Mutants of a nanobody against head completion nuclease

Target, head completion nuclease: MAGRNTIKTKFECRNPAKYVGDPSNIICRSSWERFFASNLDNNPQVEKWASEEIAIKYVSPKDGEVHRYFVDFLVKFKSGKVVLVEVKPFGQTQPPQKPKKNSNKAVARYHEEYMTFAVNQAKWHAAREFCKRNGFTFEVVTENELRKLGMPI

Starting nanobody, numbered sequentially along the chain: QVQLVESGGGLVQPGGSLRLSCAASGSNFNNYIMGWYRQAPGKQRELVAHIILGRITNYADSVKGRFTISRDNAKNTVYLQMNSLKPEDTAVYYCNERRVWRRGVPDDDDLPDESWGQGTQVTVSS

Predicted starting complex, target first:
């Protein structure tokens, strides 16, 4: 579920034949996703792509229950390579730093941040296993990769 | 409740062709990764080809240019056309489907996440 920013933007692709799904109903949930989608649409080495069309089952460390999450993109390159892509800030791929202070607020914030990190790691572990079974590759794209693609950030 | 039935295997000479069929009851190919796998004696089961989301085809390097995966949605059937067969293609070929949970498609806990057929033997021998 989207966080506090629930504004969705419709993405209009220039090459609808490359899109897998309904190209008139592509929804981007952030400027990073919009930029990445534009890159896929325009990249001649991308044969086919999809946005939020595949969910992965994982076991959440929060409650021990099975959950589903939608991977941001599926990409088929002309080379034959198939990649599932999650777009995420680099900081969210790293464990949070332990607090230097022993206040109740600092400790509670650390535990909340660590649980979020643990949930993401469970999701991505499940995505890597799904990719392994299917001969796909799983990638997390951060601002580092987006800058290399030309995003001014 | 999903049943996968393979057919079309047999004995063929090197350089020959076979067409395998996999009939799947109740499947919407747009909601599955449908594939063919093979297992030779003493080897691990390996991917041969997929159709992903009913639209994207992908092949193992060892069969590219020789094999073609395709579908017939009206017959709910997936095919593997195998041309220029080699002795190394000798194996039991299995049809597989994996559910892909998609937006707007209800999760049905009674359906399995993955289904396999029973296999069909392909033997390439002179």

All structures and outcomes here came from computational prediction, and none was measured at the bench.

The first mutant combined L53Y in CDR2 with D107E in CDR3. L53 had rested against target V20 and I54, while D107 only grazed target R68. Carrying these changes, the predicted complex appeared far less stable than the starting design, which remained the incumbent. The binder could not be placed reliably. Tyrosine may have been too bulky for leucine's hydrophobic site, though D107E could not be excluded.

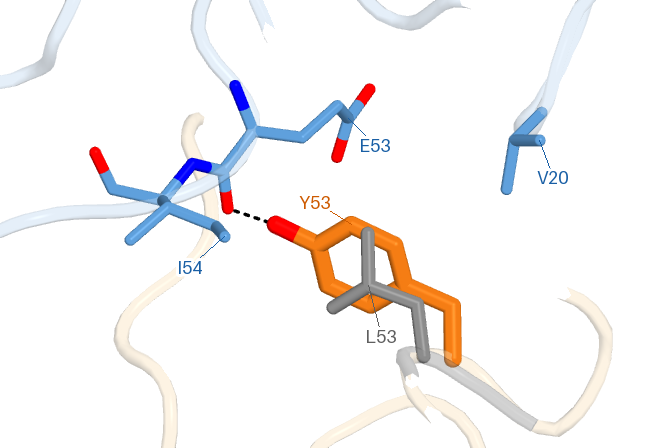
L53Y near target V20, E53 and I54, with the old side chain gray, the new one orange and target residues blue. These views use one predicted model apiece and draw its polar contacts as dashes; the discussion ignores those that don't recur across predictions.

The next mutant carried I56Y in CDR2 and D107R. I56 had lain against target V20, K48 and K76, and D107 was peripheral. I called the pair a heavy loser for predicted binding. No dependable binding mode emerged. A ring might have crowded the site at 56, or the new arginine might have been repelled by target R68.

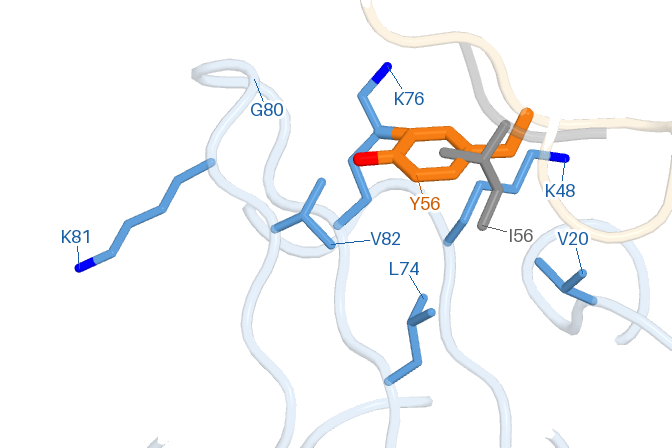
I56Y near target V20, K48, L74, K76 and V82.

R98Q and W101M both fell in CDR3. R98 had hydrogen-bonded to target N134 but sat near the positive target R133. W101 had formed a backbone hydrogen bond with target A55 and leaned on target K57 and R68. The predicted result was an improvement, and this mutant became the incumbent. Q98 kept the N134 bond without the charge conflict, a plausible source of the gain. M101 kept the A55 bond and R68 contact, and binder R55 gained a bond to the backbone of target A17.

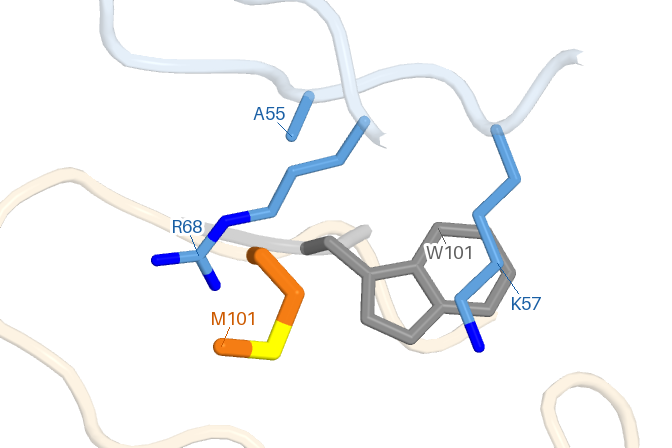
W101M near target A55, K57 and R68.

I56P was paired with V100T in CDR3. I56 had touched target V20, K48 and K76, and V100 target I54 and F130. With these changes, the modelled complex appeared far less stable than the incumbent. Its arrangement was too uncertain to read. Proline could have distorted the backbone beside binder T57, which bonded to target K76, and threonine would have brought a hydroxyl into a hydrophobic patch.

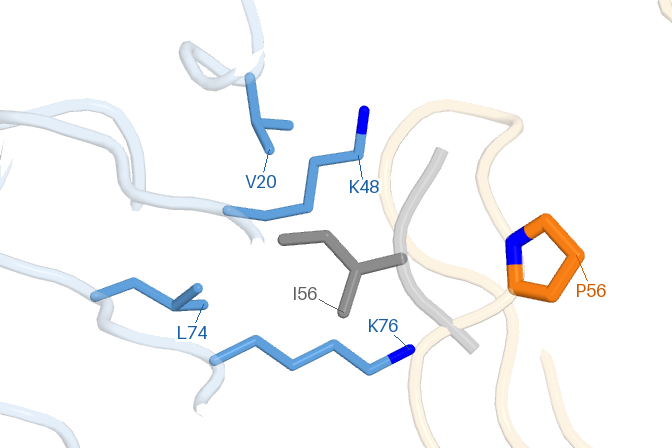
I56P near target V20, K48, L74 and K76.

Another mutant joined I56L to R102Q in CDR3. I56 still met target V20, K48 and K76, and R102 had formed a salt bridge with target E53. I counted it a loser for predicted binding. L56 retained the lysines but lost V20, as did binder R55, and Q102 only brushed target E53 and F70. Isoleucine's branching may have suited the site better, although the missing salt bridge confounded that reading.

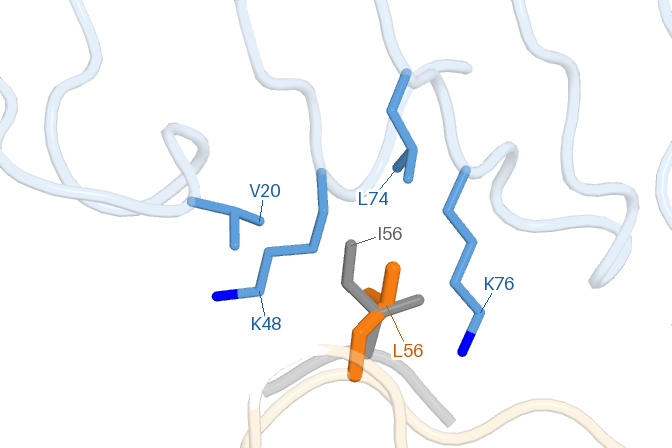
I56L near target V20, K48, L74 and K76.

I52V and T57L both lay in CDR2. I52 had contacted target F136, and T57 had bonded through its backbone to target K76. The prediction was an improvement on the incumbent, so both changes were carried forward. V52 and L57 preserved those interactions, while binder H50 gained contact with F136 and a hydrogen bond to the backbone of target N134. The smaller valine perhaps let H50 settle closer, but neither change was tested alone.

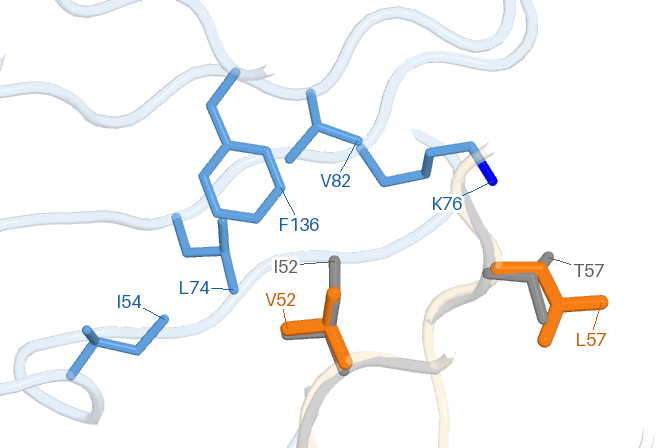
I52V and T57L near target I54, L74, K76, V82 and F136.

R55S in CDR2 came with the reversion Q98R. R55 had bonded to the backbone of target A17 and Y19 and lain against target V20, close to the like-charged target K48. Q98 had bonded to target N134. Carrying both, the predicted complex appeared less stable than the incumbent. S55 lost the backbone bonds and hardly reached V20. R98 kept the N134 bond but again put positive charge beside target R133. Either effect could have accounted for the decline.

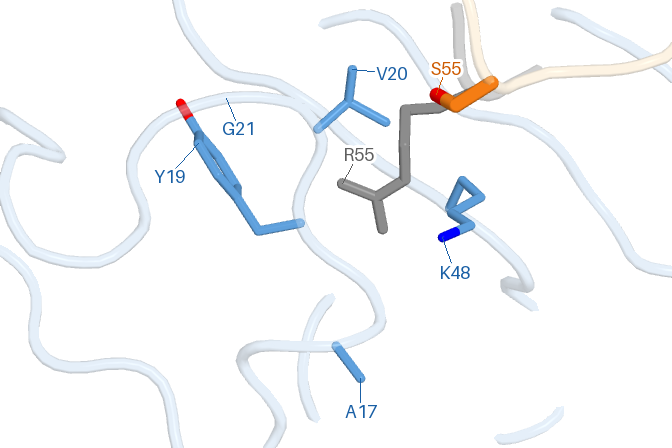
R55S near target A17, Y19, V20, G21 and K48.

R102N and R103L replaced adjacent CDR3 arginines. R102 had formed a salt bridge with target E53. R103 had formed one with target E52 and touched target F70, but lay near the positive target R29. I called the mutant neutral for predicted binding, and the incumbent stayed. N102 only skimmed target R68 and F70, and L103 made no lasting contact. The two bridges seemed dispensable, perhaps because exposed ion pairs contribute little or because relief from R29 offset their loss.

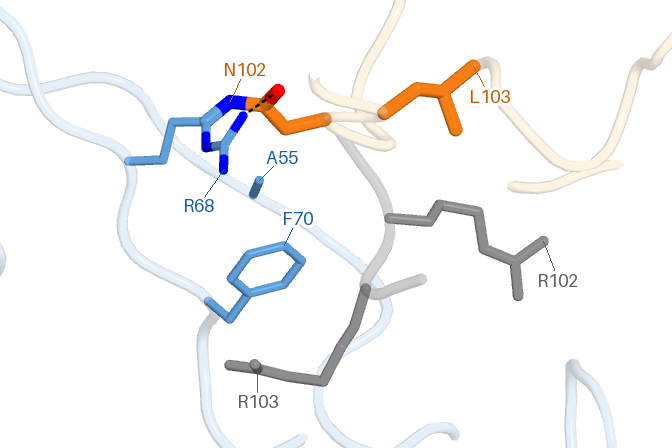
R102N and R103L near target A55, R68 and F70, with the old binder laid onto the new pose.

L57T and M101W restored two starting residues. L57 had made a backbone bond to target K76, and M101 had made one to target A55 while touching target R68. The computed outcome was a regression from the incumbent. Both bonds survived and W101 regained target K57, but binder I56 lost target L74. The contacts explained little, though the result suggested that at least one of L57 and M101 had contributed to the earlier gains.

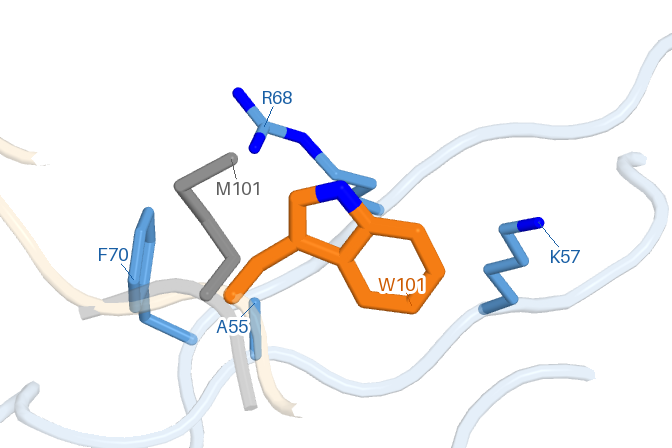
M101W near target A55, K57, R68 and F70.

Q98L and M101L put two leucines into CDR3. Q98 had bonded to target N134, and M101 had engaged target A55 and R68. With this pair, the modelled complex appeared less stable than the incumbent. L101 kept its backbone bond and added contact with A55 and target K57, whereas L98 only grazed target F130, R133 and N134. Leucine's side chain cannot hydrogen-bond, so the loss at 98 seemed the likelier cause.

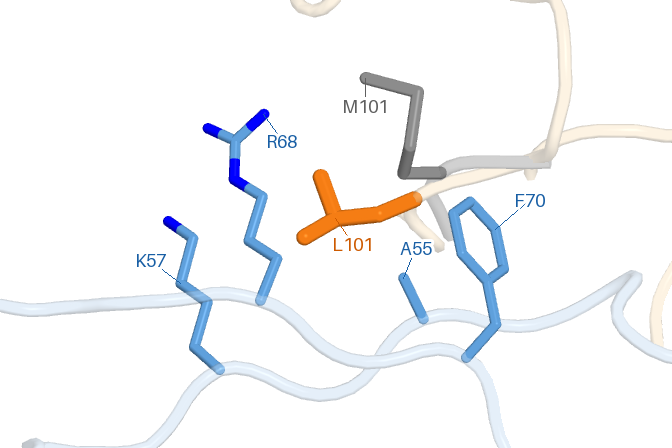
M101L near target A55, K57, R68 and F70.

I33L in CDR1 was combined with R102Y. I33 had lightly touched target F130 and N134, and R102 had paired with target E53. I judged it a major loser for predicted binding. L33 lay against target F130 and F136, but Y102 hardly met target E53 or F70, and binder R55 lost its bond to target A17. Since asparagine had been tolerated at 102, tyrosine's bulk was a better suspect than the lost bridge, with I33L also possible.

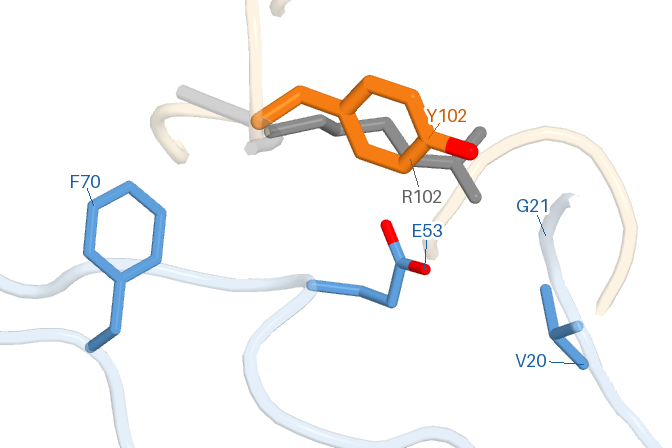
R102Y near target V20, G21, E53 and F70.

R55F came with R103S. R55 had bonded to target A17 and Y19 and touched target V20, while R103 had engaged target E52 and F70. The prediction showed a large regression from the incumbent. F55 kept only V20, S103 made glancing contacts, and binder H50 lost its bond to target N134. R103 had been replaced before without evident cost, so I suspected the loss of polar contacts at 55.

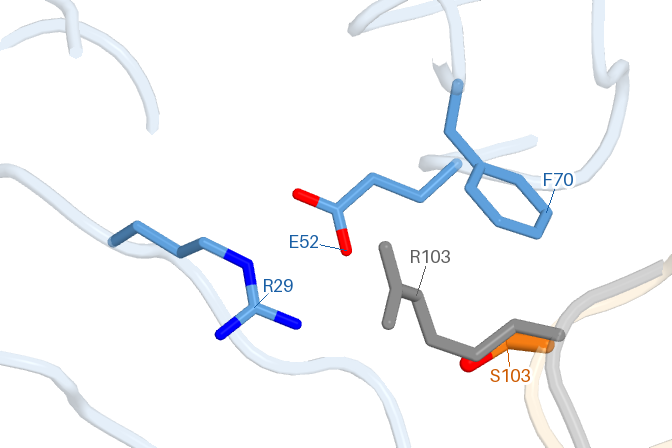
R103S near target R29, E52 and F70.

R55M and Q98K replaced the residue bonded to target A17 and Y19 and the one bonded to target N134. Carrying them, the predicted complex appeared far less stable than the incumbent. M55 retained only target V20, and K98 touched N134 without bonding to it. Binder H50 lost its N134 bond too. Each change removed hydrogen bonds, and lysine probably also sat poorly near target R133.

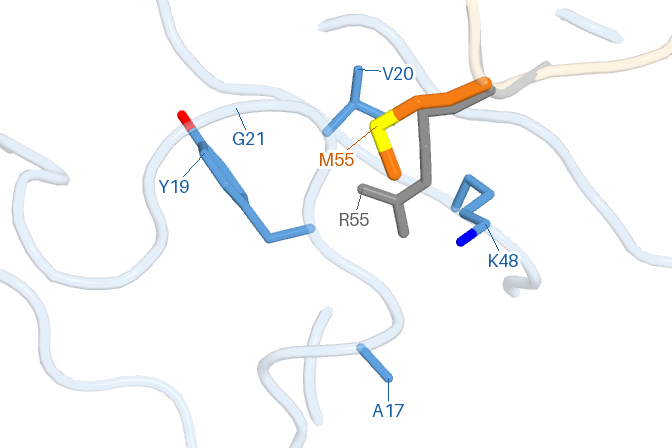
R55M near target A17, Y19, V20, G21 and K48.

L53N was paired with Q98L. L53 had covered target V20 and I54, and Q98 had bonded to target N134. I rated this a severe loser for predicted binding. The mutant found no convincing position on the target. Q98L had appeared earlier in a milder loss, which hinted that a polar asparagine in the hydrophobic site at 53 added to the damage.

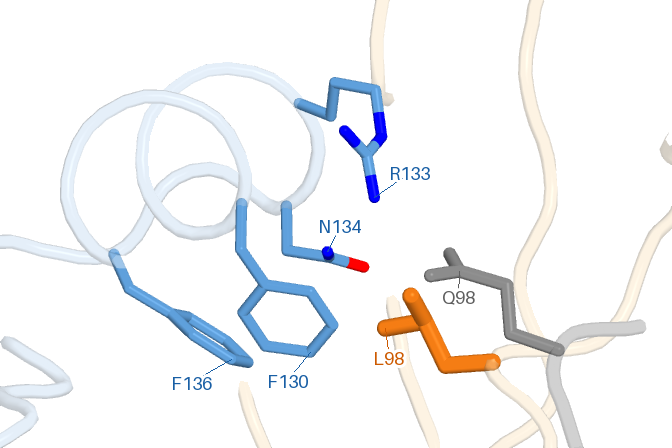
Q98L near target F130, R133, N134 and F136, with the mutant laid onto the earlier design's pose.

R55E was combined with R102N. R55 had bonded to target A17 and Y19 and touched target V20, close to target K48, and R102 had paired with target E53. The computed outcome was an improvement, and the mutant became the incumbent. E55 gave up the backbone bonds but kept V20 and formed a salt bridge with K48. N102 just brushed target R68. Binder V100 gained target F130 and a backbone bond with target A55, while binder R103 left target R29, E52 and F70. Turning repulsion from K48 into attraction probably helped, though R102N may have shared the credit.

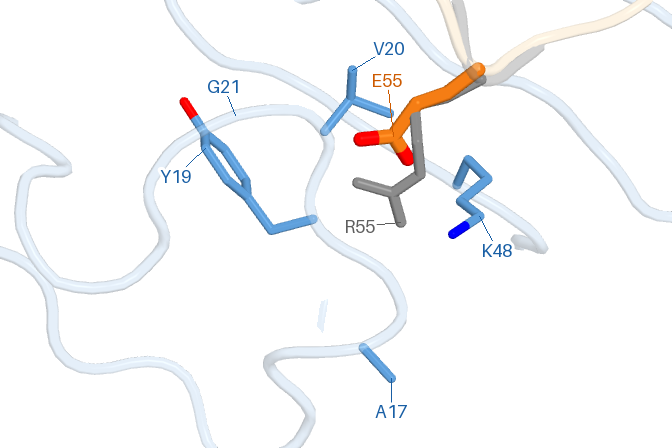
R55E near target A17, Y19, V20, G21 and K48.

E55V came with N102Y. E55 had engaged target V20 and K48, and N102 had scarcely touched target R68. With these changes, the modelled complex appeared far less stable than the incumbent. V55 kept V20 but lost the salt bridge, Y102 only skimmed target F70, and binder H50 lost its bond to target N134. This fitted both a need for polar contacts at 55 and a poor fit of tyrosine at 102.

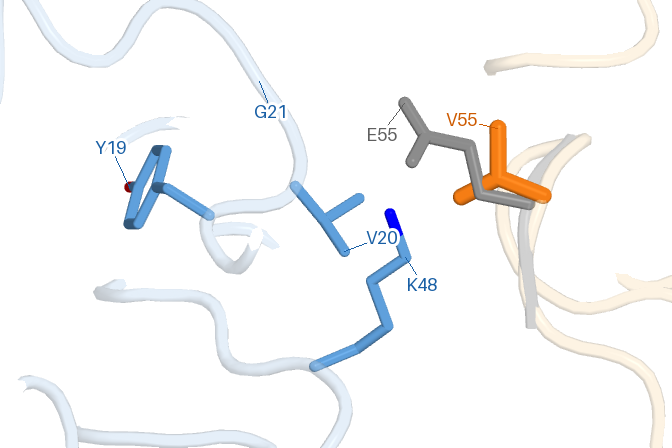
E55V near target Y19, V20, G21 and K48.

The best design overall carried I52V, R55E, T57L, R98Q, W101M and R102N. It had a confidently modelled interface and was predicted to bind far better than the start.

Final nanobody: QVQLVESGGGLVQPGGSLRLSCAASGSNFNNYIMGWYRQAPGKQRELVAHIVLGEILNYADSVKGRFTISRDNAKNTVYLQMNSLKPEDTAVYYCNEQRVMNRGVPDDDDLPDESWGQGTQVTVSS

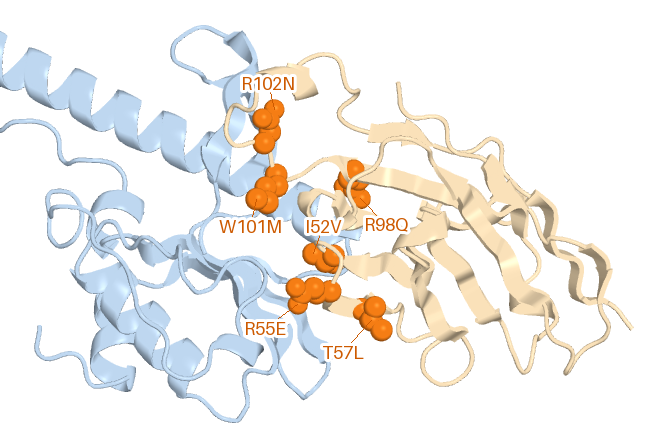
The final complex, with the target pale blue, the binder pale orange and the changed side chains as orange spheres.

The predictions favored aliphatic binder residues over the target's hydrophobic surface: I33 and V52 at F136, L53 at V20 and I54, I56 at V20, L74 and the flanking lysines, and V100 at I54 and F130. Around target R133 and N134, they favored neutral hydrogen-bonding groups, supplied by binder Y37, H50, N58 and Q98. Acidic side chains suited the target's positive charges, with binder E55 meeting K48, D113 meeting K57 and E114 meeting R133. Backbone bonds from binder L57 to target K76 and binder V100 to target A55 completed the core, with methionine favored at 101 and the arginines at 102 and 103 apparently optional.

Because changes always came in pairs, the warnings for single binder positions remained inferences. The predictions disfavored a positive charge or leucine at 98, uncharged residues at 55, tyrosine at 102, and the replacements tried for L53 and I56.